# Nanobody variants against an N-acetyltransferase domain-containing protein

Target, an N-acetyltransferase domain-containing protein: MPLEAIAINDLQTPLMKKPARENELAERLQSLYDTDDSQPDGAEVLALIEQGFKRGQYLYVGMFNDKPIAAVACFDDGQTDAKRLQYLTVHKQNRGRAIDAKFIKLVYDAEVKKGVRQFVPVDADIHRIMSEYELLRVKD

Starting nanobody, numbered sequentially along the chain: QLQLVESGGGLVQAGGSLRLSCTASGSAILMGWFRQGPGKEREFVAVIVPDSGTTYYVDSVKGRFTISRDNAKNTLYLQMNSLKSEDTAVYYCAAITLYNPNEYYWGKGTRVTVSS

All structures and outcomes here came from computed predictions, not from measurements.

1. The first edit was L30I, in the binder's CDR1 loop, where Leu30 rested against the target's helical residues Leu48 and Gln51. The variant ranked lower, so the starting design remained the reference, the best design so far. No reliable binding pose emerged. Isoleucine branches closer to the backbone than leucine and may have fitted the helix less well.

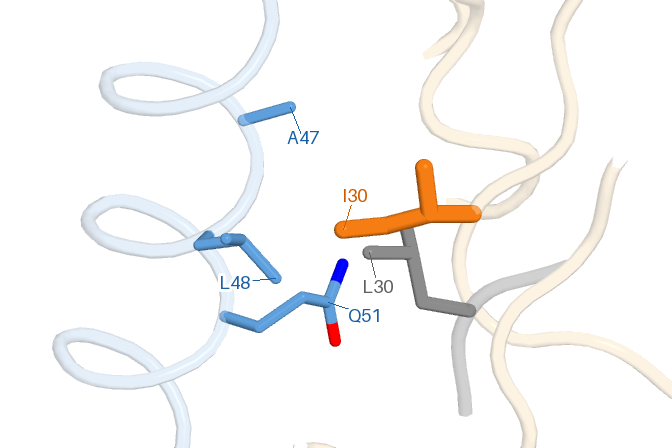
L30I beside target Ala47, Leu48 and Gln51, with the old side chain gray, the new one orange and the target's residues blue. Each close-up shows one of several predicted models, with close polar atoms joined by dashes; only those that persist from model to model count as bonds in the text.

2. Y104L replaced a tyrosine in the binder's CDR3 that hydrogen-bonded to target Glu44. Predicted affinity fell, and the variant could not be placed with confidence. Leucine has no side-chain donor to offer a carboxylate, which probably contributed.

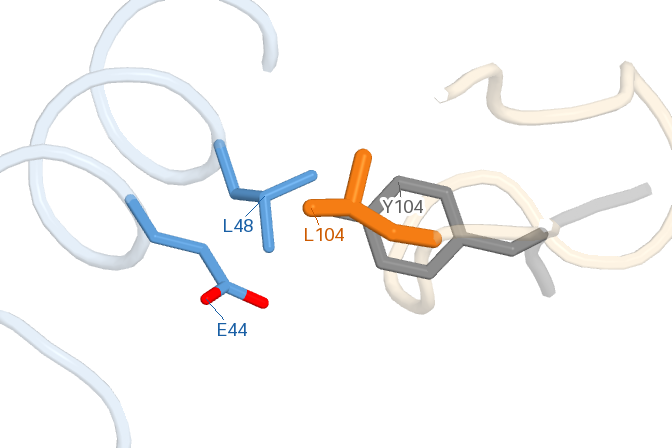
Y104L with target Glu44 and Leu48.

3. Next came T54N in CDR2, where binder Thr54 had no lasting contact with the target. This variant ranked higher and became the reference, carrying the edit forward. Asn54 made no consistent contact either, so the contacts did not explain the gain.

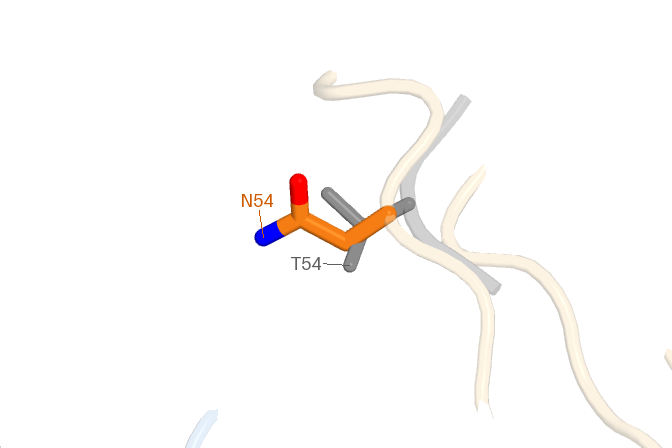
T54N, with no target residue near enough to be drawn.

4. L30V shortened the binder leucine that lay against target Leu48 and Gln51. The edit was predicted to be strongly deleterious, and the pose was uncertain. Valine shares isoleucine's early branch and has less reach, so both results suggested that this spot suited leucine's shape, beyond simple hydrophobicity.

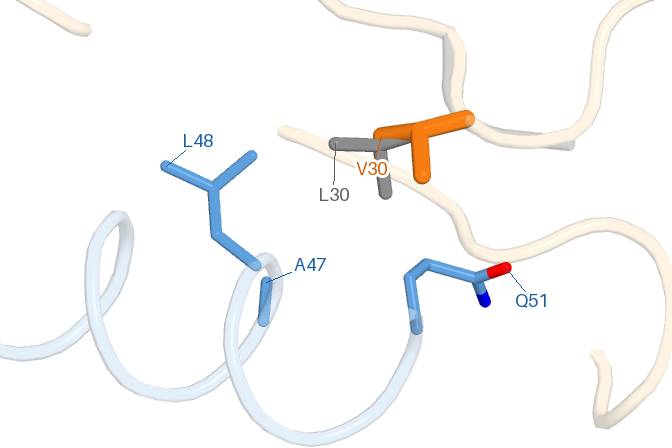
L30V laid onto the reference pose, with target Ala47, Leu48 and Gln51.

5. S52Y/Y56V changed two binder residues in and beside CDR2. Ser52 grazed target Lys54, while Tyr56 covered target Ala43 and Ala47 and hydrogen-bonded to Glu50. The pair ranked far lower, with no dependable pose. Small alanines leave room for a ring to lie against a helix, and valine could supply neither that ring nor its hydroxyl. The added bulk at position 52 may also have been responsible.

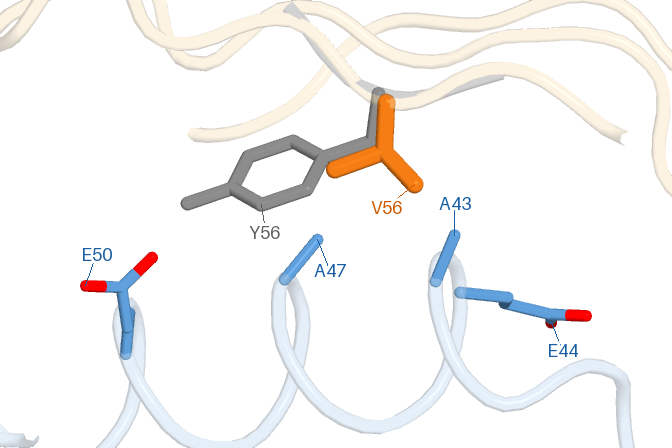
Y56V laid onto the reference pose, with target Ala43, Glu44, Ala47 and Glu50.

6. Y56W put another aromatic residue in place of the binder tyrosine contacting target Ala43, Ala47 and Glu50. The result was expected to be a much weaker binder, and its contacts could not be assigned. A ring alone was apparently insufficient: tryptophan is larger and lacks the hydroxyl that probably served Glu50.

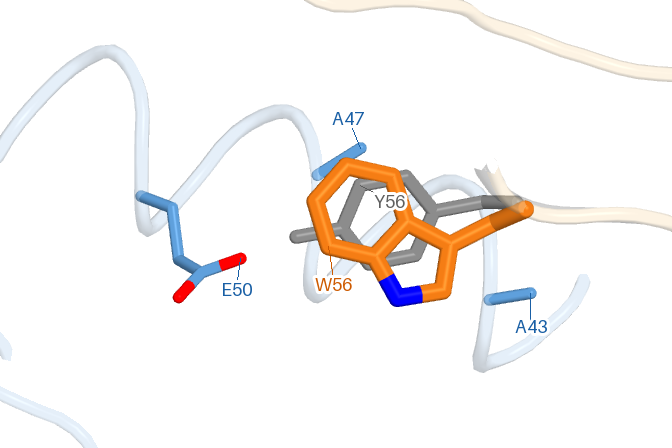
Y56W overlaid on the reference pose, near target Ala43, Ala47 and Glu50.

7. S52W/Y56I enlarged binder Ser52, which brushed target Lys54, and removed the Tyr56 ring from beside target Ala43, Ala47 and Glu50. Predicted affinity fell sharply. No convincing complex was modelled. That fitted a need for tyrosine at position 56, though the effects of the two edits could not be separated.

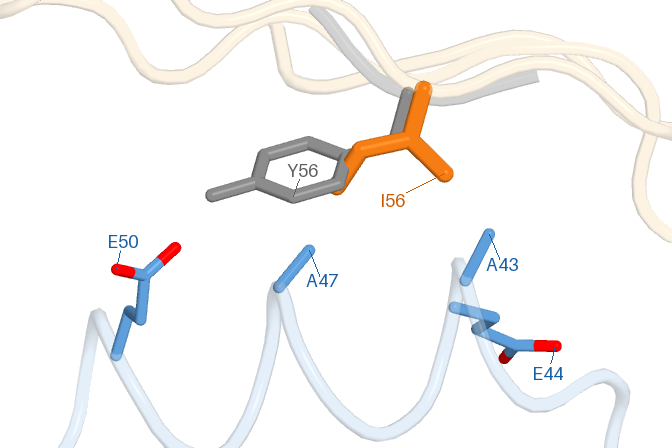
Y56I overlaid on the reference pose, near target Ala43, Glu44, Ala47 and Glu50.

8. With Y104Q, an amide replaced the binder tyrosine hydrogen-bonded to target Glu44. This design ranked far lower than the reference, and its placement was unresolved. Glutamine can donate hydrogen bonds, but it is shorter and more flexible, so tyrosine's reach and rigidity probably mattered too.

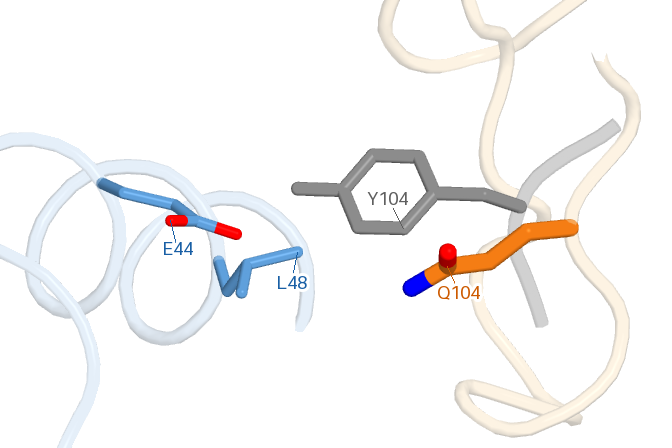
Y104Q laid onto the reference pose, with target Glu44 and Leu48.

9. L30V/Y56F trimmed binder Leu30, next to target Leu48 and Gln51, and took the hydroxyl from binder Tyr56, which contacted target Ala43, Ala47 and Glu50. Together the edits were predicted to be highly deleterious, leaving no trustworthy pose. Phenylalanine could not have kept the side-chain bond to Glu50, but L30V alone had already caused a large drop, so the hydroxyl's worth remained unknown.

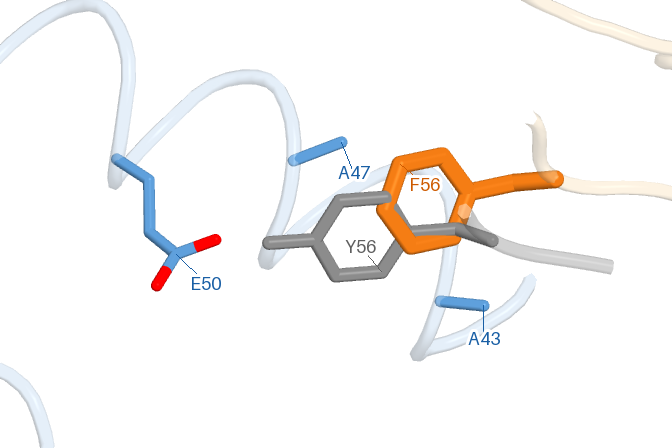
Y56F with target Ala43, Ala47 and Glu50.

10. N102G removed a binder CDR3 side chain that leaned on Arg84, in a strand of the target. Predicted affinity fell steeply, and no clear pose was found. Glycine may have cost the contact with Arg84, made the loop more flexible, or both.

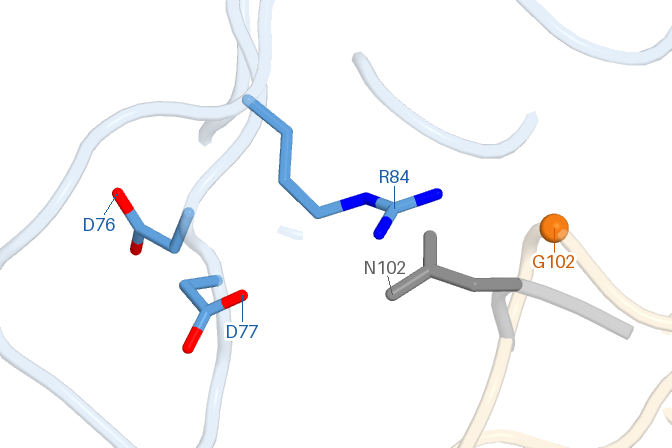
N102G overlaid on the reference pose, near target Asp76, Asp77 and Arg84.

11. Y104R introduced a positive charge where binder Tyr104 hydrogen-bonded to target Glu44. The variant was expected to be a weaker binder. Its pose was too uncertain to establish a salt bridge. Alongside leucine and glutamine, arginine suggested that this site preferred a donor held on a rigid ring, even over a complementary charge.

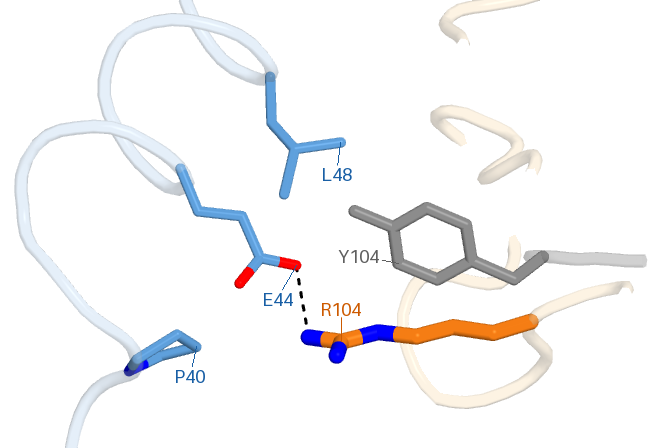
Y104R with target Pro40, Glu44 and Leu48.

12. S52D placed a carboxylate where binder Ser52 lightly touched target Lys54. It ranked lower and gave no reliable arrangement of the two proteins. A nearby lysine might have welcomed the charge, so that contact did not account for the loss.

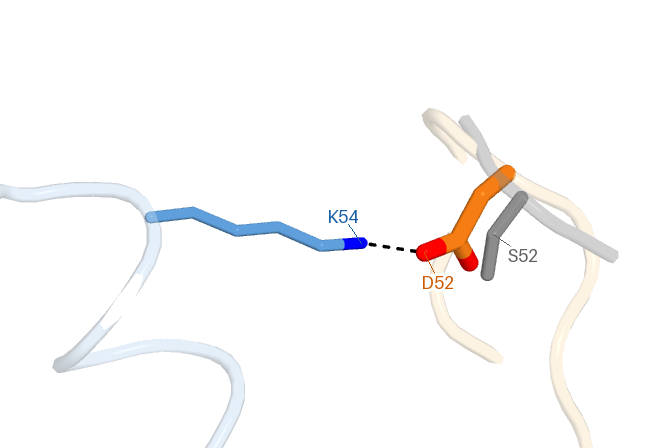
S52D beside target Lys54.

13. I29L/P101D altered CDR1 and CDR3 together. Binder Ile29 lay against target Gln51 and made a backbone hydrogen bond to it, while binder Pro101 rested on target Arg55. A much weaker binder was predicted, without a settled pose. Aspartate could in principle have paired with Arg55, but losing proline may have loosened the loop, or leucine may have disturbed the fit at Gln51. Neither edit was tested alone.

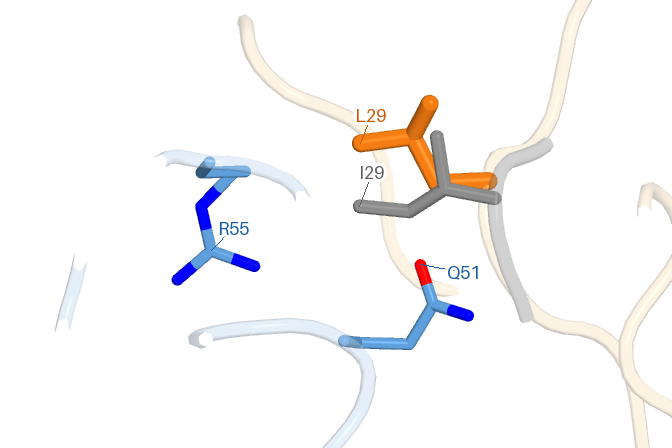
I29L laid onto the reference pose, with target Gln51 and Arg55.

14. L30D/L98W charged the binder position facing target Leu48 and Gln51 and enlarged binder Leu98, a CDR3 residue touching target Arg55. The combination ranked far lower, and its contacts were undetermined. A carboxylate would be costly to bury against Leu48, consistent with the earlier preference for leucine at position 30, although tryptophan might also have crowded Arg55.

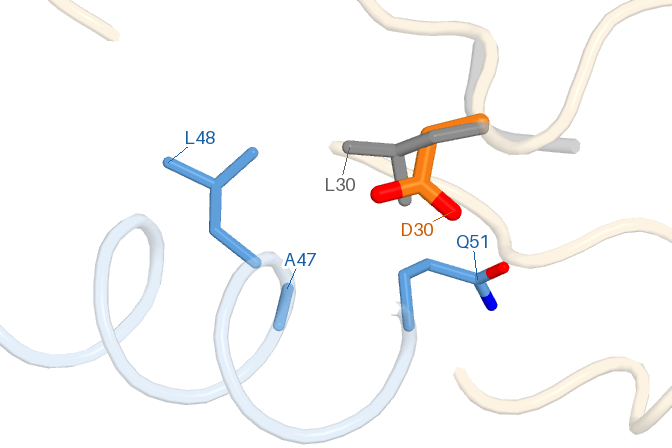
L30D overlaid on the reference pose, near target Ala47, Leu48 and Gln51.

15. P50V/L98P took a proline out of CDR2 and put one into CDR3. Binder Pro50 had no persistent target contact, and Leu98 sat against target Arg55. Predicted affinity rose sharply, and both edits joined T54N in the new reference. Neither new residue touched the target consistently, but binder Leu30 gained contact with target Ala47, and binder Val49 with target Ala47 and Glu50. Because proline restricts the backbone, the edits may have reshaped the loops and seated these residues better on the helix. The credit belonged to the pair.

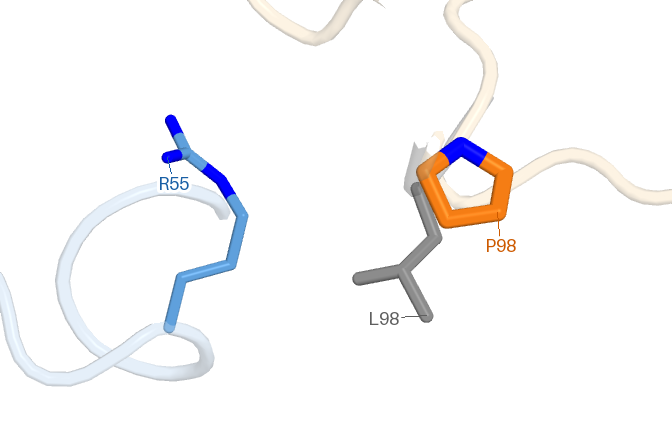
L98P beside target Arg55.

16. S52D/Y56L changed two binder residues that both hydrogen-bonded to target Glu50 in this reference, with Tyr56 also covering target Ala43, Leu46 and Ala47. The variant ranked far lower and was not kept. It adopted a different pose, with binder Asp52 skimming target Ala124 and His127, and binder Leu56 against target Gln118. Repulsion from Glu50, loss of the tyrosine, or both probably made the original site less favorable.

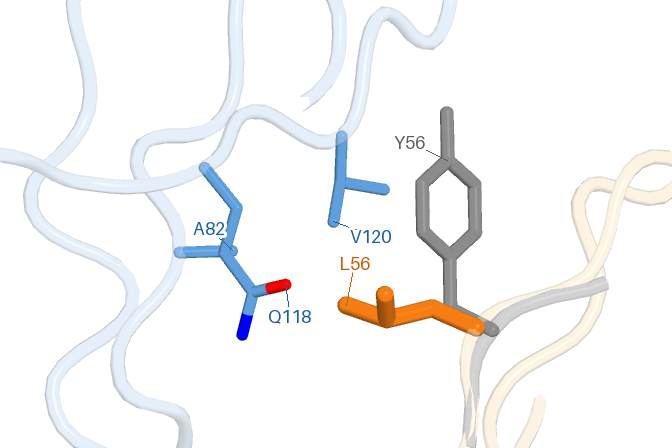
Y56L with the old binder laid onto the new pose, near target Ala82, Gln118 and Val120.

The best design overall was T54N/P50V/L98P, from trial 15. It ranked far higher than the start, and its interface was predicted with confidence.

Final sequence: QLQLVESGGGLVQAGGSLRLSCTASGSAILMGWFRQGPGKEREFVAVIVVDSGNTYYVDSVKGRFTISRDNAKNTLYLQMNSLKSEDTAVYYCAAITPYNPNEYYWGKGTRVTVSS

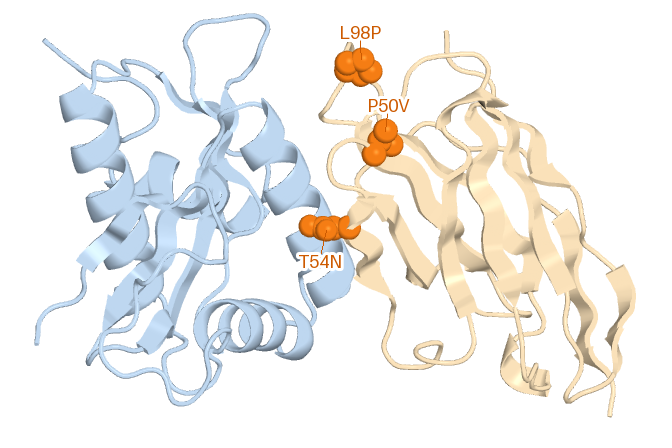
The whole final complex, with the target pale blue, the binder pale orange and the side chains that differ from the start as orange spheres.

The predictions favored a binder that covered the target's helical surface from Ala43 to Arg55, combining close nonpolar contacts with neutral hydrogen-bond donors for its glutamates. Single edits gave the clearest support to binder Leu30 against target Ala47, Leu48 and Gln51; binder Tyr56 across target Ala43, Leu46 and Ala47 and bonded to Glu50; binder Tyr104 bonded to target Glu44; and binder Asn102 against target Arg84.

In the final model, the binder's small polar Ser52 and Asn54 also bonded to target Glu50. Its aromatic Phe34 and Phe44 lay on target Glu44, and its nonpolar Ile29, Val49 and Pro101 met target Gln51, Ala47 and Arg55, respectively. Binder Val50 and Pro98 were favored together, probably for their effect on loop shape.

The predictions disfavored beta-branched residues at binder position 30, an acid at 52, glycine at 102 and every variant tried that gave up the tyrosine at 56 or 104.